# Minibinder design against a GCN5-related N-acetyltransferase

The target is a GCN5-related N-acetyltransferase from Sebaldella.

Target sequence: MEKISETERLVIKEVTYEDFDNLSVMLKDLEVMYAWEHSFSDEEVKEWIDNNIKSYREDGTGYFTIIEKESGRFAGQAGLHYSVVQDKRILEIGYIFMKEFWNKGYAYEAAMFFIKQAFHKMEEKEIYALIRPENYRSSGLAEKLGFNKISSFVKRYKEKDMIHDIYILKKDSK

Starting binder sequence: MTRLQFVRAAERVLREHGVTPVQIDRLDADEELTDPADIDRRIEVVARAGAPYVPSPRAAEALLEALRREVRAARRRS

Predicted complex (target, then binder):
């Protein structure tokens, strides 16, 4: 049975295999995925779904499917996930939206929902965002949400070394 | 050279140049880096990550040259 959360304009629910076709469109689109420098294969889309389902059970969070209430359409994914940066376990926020849903404030709205979940329900004290330096849309949103850039991390991803700027949001920060 | 040898050489230079906010992923430590052009590209990535944290464009050039020197020396020893 699906568990549904809502914001003013969005429905937030756990990813299932019913999302496969929508995820395939989004995660294969290099205009959407340009900061990843990678278009997903069908196997990678399946792994994405499997990893998030596992994450819900093991960590209580992951990437969630975002639905626009007005149209009922798949808008993207957003959520919280644990990762390891230089041997530290951190809580990272992420958001990926279909291009037609950009510039509507939906990423901000979804991110605010997950920030509140992290600080109040999960009782976390810090949230991180790892953002490519060239991804101005994402860094602009992070700054609007109150994140501050503190460092950079040269991340190993798909046999590439890729620069990520590390942003932090602390509970009770201005 | 191994990826770990590359990371350690790069970290020595970053430390010597006061670029403490830059960290480098240690995944795949045993990966062999055999292509000189690929090693040069990795050097340039580290230098680009460090450039915002040095006081001037000339300091950024010095960082890049120091990275090249140290990584290439470490490669010859490996």
């Amino acid at each position: 049975m699906e568990k549904i959360s809502e914001t003013e304009r969005l429905v937030i629910k756990e990813v299932t295999y019913e999302d496969f076709d929508n995820l395939s469109v989004m995660l294969k689109d290099l205009e959407v995925m340009y900061a990843w420098e990678h278009s997903f294969s069908d196997e990678e889309v399946k792994e994405w779904i499997d990893n998030n389902i596992k994450s819900y059970r093991e960590d209580g969070t992951g990437y969630f499917t975002i639905i626009e209430k007005e149209s009922g359409r798949f808008a993207g994914q957003a959520g919280l996930h644990y990762s390891v940066v230089q041997d530290k376990r951190i809580l990272e926020i992420g958001y990926i939206f279909m291009k037609e849903f950009w510039n509507k404030g939906y990423a901000y709205e979804a991110a605010m929902f997950f920030i509140k979940q992290a600080f109040h329900k999960m009782e976390e004290k810090e949230i991180y965002a790892l953002i490519r330096p060239e991804n101005y849309r994402s860094s602009g949103l992070a700054e609007k949400l109150g994140f501050n850039k503190i460092s950079s991390f040269v991340k190993r991803y798909k046999e590439k070394d890729m620069i990520h700027d590390i942003y932090i949001l602390k509970k009770d920060s201005k | 050279m191994t990826r770990l040898q590359f990371v350690r050489a790069a970290e020595r230079v970053l430390r010597e140049h006061g670029v403490t906010p830059v960290q480098i992923d240690r995944l795949d430590a045993d990966e062999e880096l055999t292509d000189p052009a690929d090693i040069d590209r990795r050097i340039e990535v580290v230098a680009r990550a460090g450039a915002p944290y040095v006081p001037s464009p000339r300091a950024a050039e010095a960082l890049l040259e120091a990275l090249r020197r140290e990584v290439r020396a470490a490669r010859r020893r490996s």

All structures and outcomes described here are computed predictions, and none comes from an experiment.

## The binder's strand and the flanking contacts

The I24E + V45N variant of the binder is predicted to lose much of its affinity. In the starting design, I24 on the binder's strand rests against target V154, while V45 in helix 2 lies against target D161 and I163. The variant has no reliable modelled pose. Burying polar groups in place of two hydrophobic side chains is probably costly, although their effects cannot be separated.

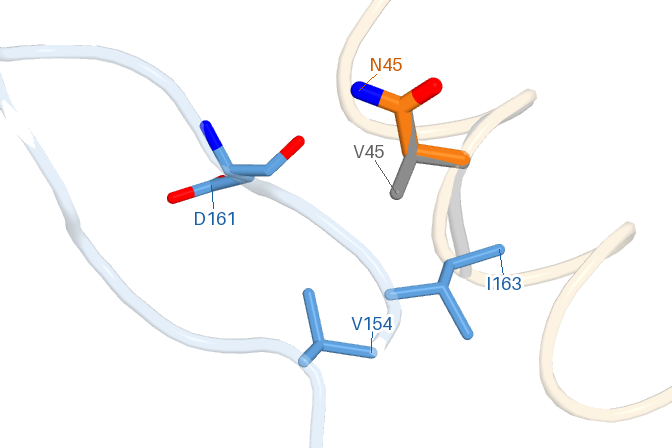
V45N, overlaid on the starting design's pose near target V154, D161 and I163, with the old side chain in gray, the new one in orange and target residues in blue. Each close-up shows one of several predicted models, with close polar atoms joined by dashes; only those that persist from model to model count as bonds in the text.

The predicted affinity of the P21K variant, set against the starting design, comes out ahead. In the loop before the strand, lysine keeps proline's contact with target S151 and its backbone hydrogen bond with target S152. Binder Y53 gains a hydrogen bond to the S152 backbone, so removing the rigid ring may let this end of the interface settle. This variant becomes the parent sequence, on which further substitutions are made.

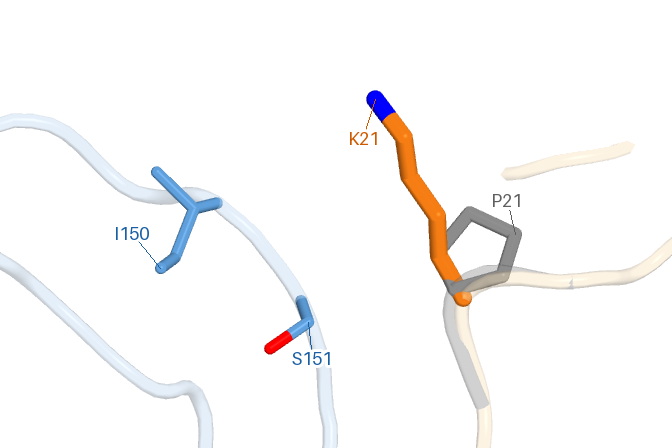
P21K beside target I150 and S151.

For the R3A + D28E variant, the predicted affinity declines sharply. In the parent, R3 in helix 1 lies against target R156 and forms a salt bridge with target D161, while loop residue D28 pairs with R156. The variant cannot be placed with confidence. Alanine removes one charge and glutamate extends the reach of the other, and either could upset this charged cluster.

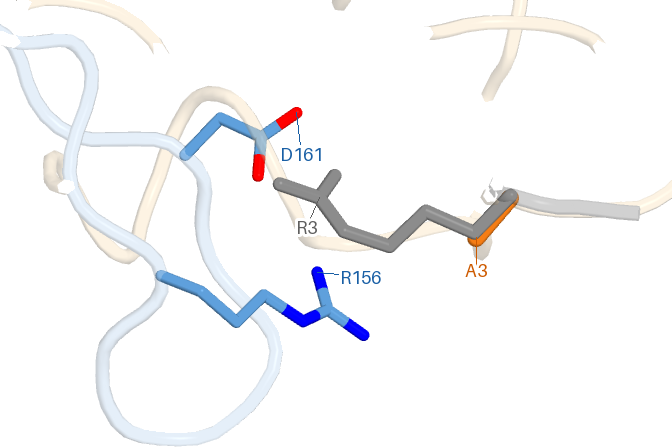
R3A, overlaid on the parent's pose near target R156 and D161.

The I24F variant is predicted to lose affinity. Phenylalanine touches target V154 just as isoleucine does, so the contacts do not explain the loss. A broad, rigid ring may simply fit less well than an aliphatic chain.

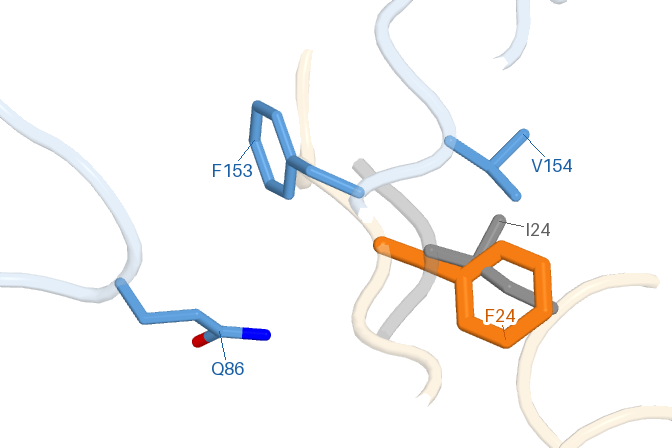
I24F with target Q86, F153 and V154.

Set against the parent sequence, the Q23L variant comes out ahead in predicted affinity. This strand position keeps its backbone hydrogen bonds with target S152 and V154 and its contact with target Q86. Leucine also packs against target F153, and the neighboring binder residue I24 gains a backbone hydrogen bond to Q86. A nonpolar side chain probably suits the aromatic surface better than an amide does. Q23L is carried forward.

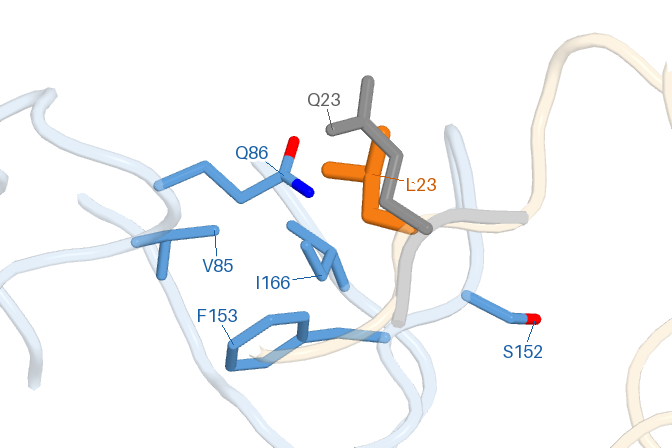
Q23L among target V85, Q86, S152, F153 and I166.

## The strand and the loop that follows it

For the I24L + E31R variant, the computed affinity improves. Leucine preserves isoleucine's contacts with target Q86 and V154. In the loop, the charge reversal exchanges a salt bridge with target R156 for one with target E159. Binder D28 now packs against R156, while binder L27 loses contact with it and binder R42 no longer sits close to its like charge. The rearranged charges are a plausible source of the gain, but this variant does not isolate them. Both substitutions enter the parent sequence.

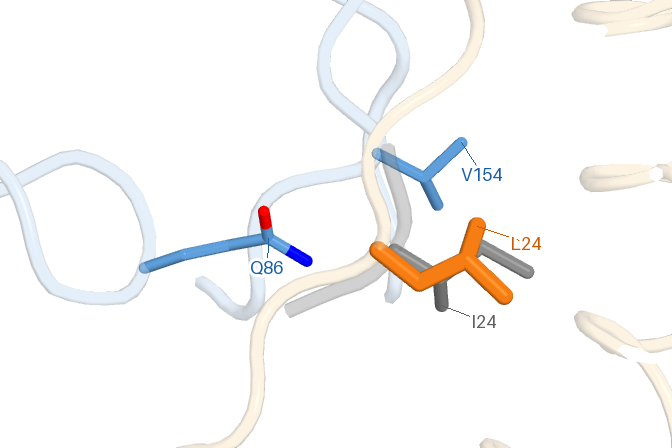
I24L next to target Q86 and V154.

The D25W variant suffers a large predicted loss of affinity. Just past the strand, D25 lies against target F153, K155 and R156 and hydrogen bonds to the backbones of V154 and R156. Tryptophan keeps the packing and the V154 bond but loses the bond to R156. Binder R3 and D28 also stop packing against R156, and R3 loses its salt bridge with target D161. Binder D38 gains a salt bridge with R156, evidently without compensating. A small hydrogen bond acceptor seems to suit this position better than a bulky ring.

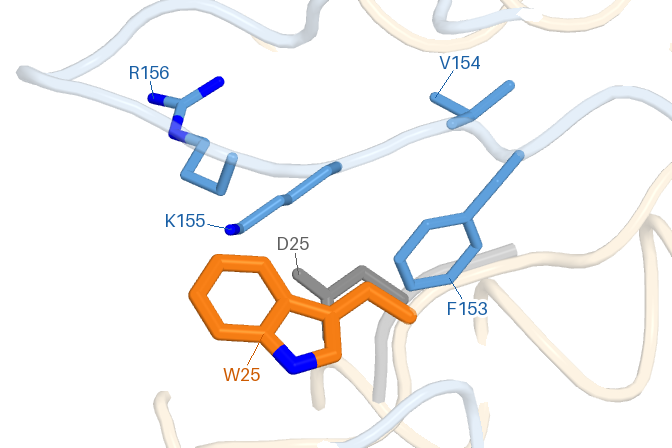
D25W alongside target F153, V154, K155 and R156.

The predicted affinity of the R26L variant falls far behind that of the parent. The loop arginine only grazes target Q86, and leucine makes no lasting contact with the target. Elsewhere, binder D28 stops packing against target R156, and binder Y53 loses its bond to the target S152 backbone. The direct contacts hardly account for so large an effect, so R26 may help through its charge or by shaping the loop.

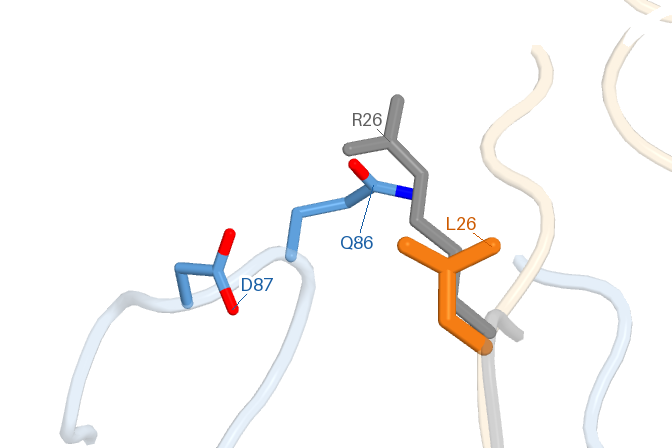
R26L near target Q86 and D87.

## Helix 2 and the contacts along the target's strands

For the V45Y + Y53H variant, the modelled affinity drops steeply. Both positions belong to helix 2. In the parent, V45 sits against target D161 and I163, while Y53 covers target S151 and S152 and hydrogen bonds with the latter. No dependable pose emerges for the variant. Tyrosine may be too large at position 45, histidine may be too short at position 53, or both.

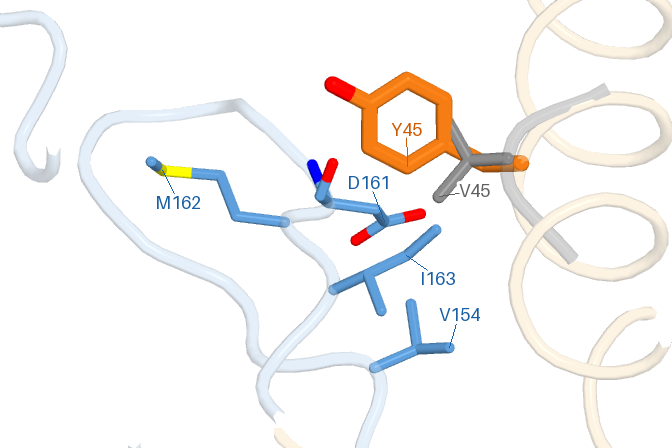
V45Y with target V154, D161, M162 and I163.

The R3K + L24I variant is predicted to keep about the same affinity, and the parent sequence is retained. Lysine loses arginine's contacts with target R156 and D161. Isoleucine keeps the backbone bond to target Q86 but no longer packs against target V154, which binder V45 now touches. Binder D25 stops packing against R156, and binder D28 loses both its packing and its salt bridge there. That these losses cost so little suggests that not every contact around R156 is essential.

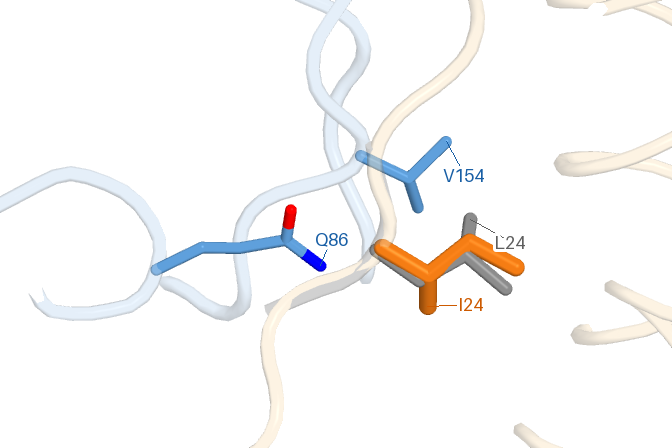
L24I beside target Q86 and V154.

Compared with the parent, the L23M + R31E variant comes out behind in predicted affinity. Methionine keeps leucine's contacts and also reaches target V85. Glutamate gives up the salt bridge with target E159 and pairs with target R156 again, while binder R42 returns to the vicinity of that like charge. This reverses the rearrangement seen with I24L + E31R and supports a preference for arginine at position 31, although methionine could share in the loss.

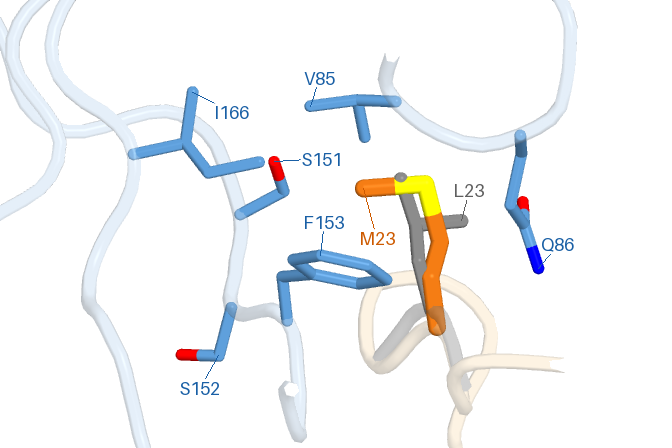
L23M among target V85, Q86, S151, S152, F153 and I166.

For the D25N + R31K variant, the predicted affinity declines. Asparagine keeps the contact with target F153 and the backbone bond with target V154, but loses touch with target K155 and R156. Lysine only brushes target E159, and binder R3 loses its salt bridge with target D161. Both substitutions are conservative, yet the charge of aspartate and the reach of arginine may each matter here.

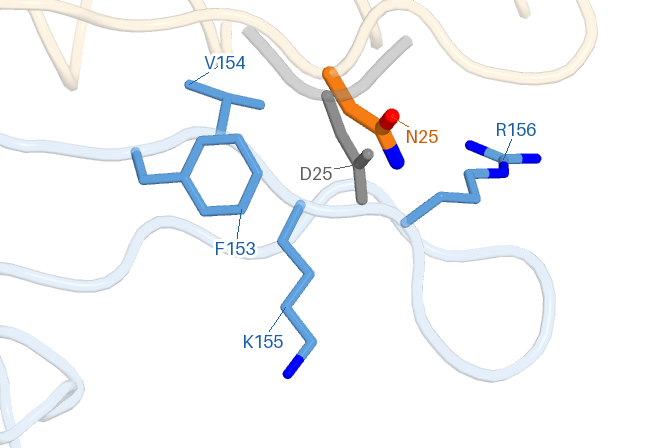
D25N with target F153, V154, K155 and R156.

The R48I + Y53Q variant is predicted to lose a great deal of affinity. Isoleucine maintains the contact that R48 makes from helix 2 with target I163. Glutamine, however, keeps none of tyrosine's packing or hydrogen bonds at target S151 and S152. Binder R42 also loses a hydrogen bond to the backbone of target E159. The contacts point toward Y53Q as the main cause, without clearing R48I.

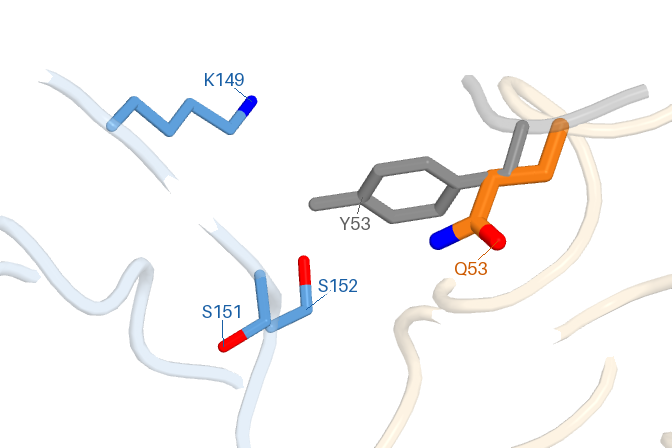
Y53Q near target K149, S151 and S152.

The computed affinity of the A49G variant comes out far behind the parent's. The methyl group of A49 in helix 2 rests on target I163, which glycine scarcely reaches, and binder Y53 loses its bond to the target S152 backbone. Glycine probably leaves a gap and may also destabilize the helix.

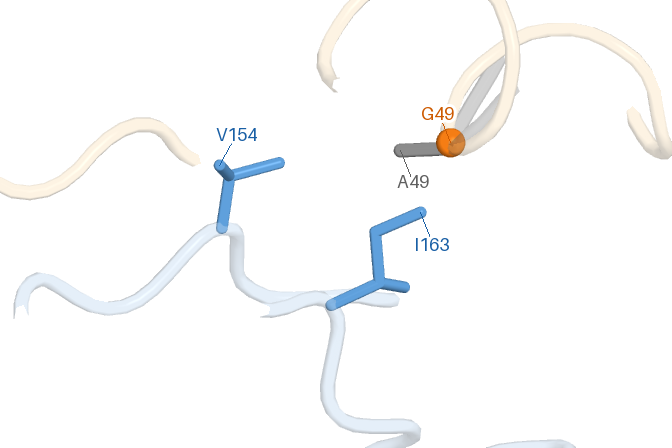
A49G facing target V154 and I163.

For the A49F variant, the predicted affinity also declines sharply. Where alanine fits against target I163, phenylalanine leaves the complex without a credible pose. Taken with A49G, this suggests a space that needs a methyl group but cannot hold a ring.

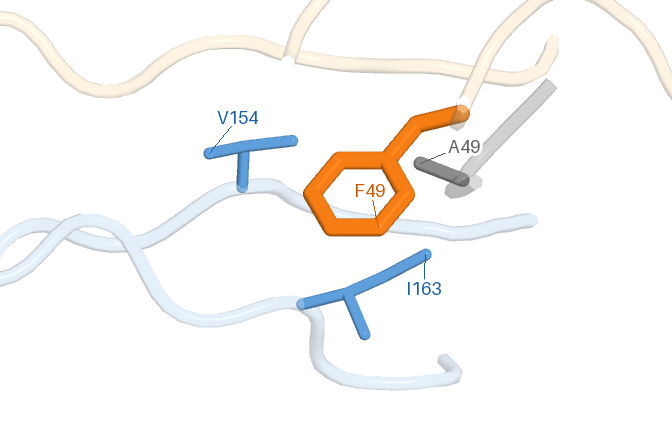
A49F facing target V154 and I163.

The D25A + Y53N variant is expected to lose much of its affinity. Alanine removes the carboxylate beside target K155 and R156, and asparagine removes the ring that covers target S151 and S152. The binder can no longer be positioned reliably. The result agrees with the other variants at both positions, though it cannot apportion the loss.

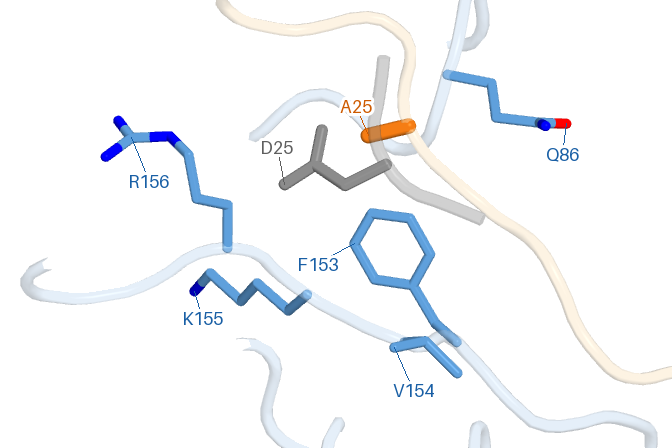
D25A, overlaid on the parent's pose near target Q86, F153, V154, K155 and R156.

## What the target asks of a binder

The best design carries P21K + Q23L + I24L + E31R. It has a confidently modelled interface and a predicted affinity far above that of the starting design.

Final binder sequence: MTRLQFVRAAERVLREHGVTKVLLDRLDADRELTDPADIDRRIEVVARAGAPYVPSPRAAEALLEALRREVRAARRRS

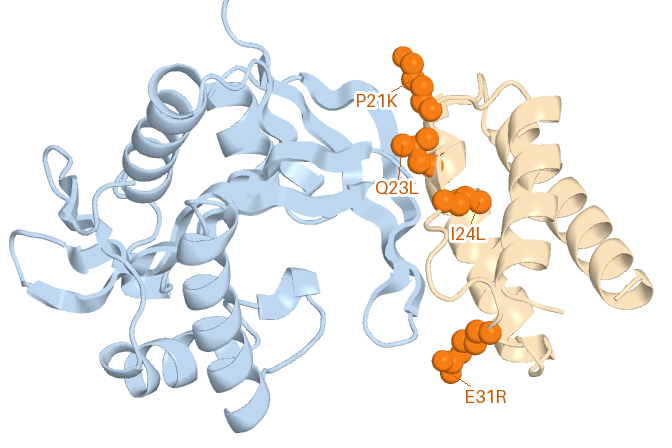
The final complex, with the target in pale blue, the binder in pale orange and the side chains that differ from the start as orange spheres.

The predictions favor a binder whose backbone, at positions 21 to 25, pairs with the target strand at S152 and V154. Lysine is preferred to proline at position 21, and leucine to glutamine at position 23, against target F153. Position 24, beside target V154, suits leucine or isoleucine better than phenylalanine.

In the following loop, the predictions favor aspartate at position 25, where it bonds to the backbone of target R156, and arginine at position 26 despite its slight direct contact. Arginine at position 31, paired with target E159, also appears useful, although it is never tested alone. Binder R3, D28 and R42 complete the charged contacts with target R156 and D161, but those of R3 and D28 can be lost at little predicted cost.

On helix 2, the predictions favor small hydrophobic side chains against target I163, with alanine at position 49 and probably valine at position 45. Tyrosine is favored at position 53 over target S151 and S152, on the evidence of paired substitutions only. The changes to avoid are glycine or a ring at position 49, tryptophan at position 25 and leucine at position 26, and probably polar residues at positions 24 and 45 or shorter polar residues at position 53.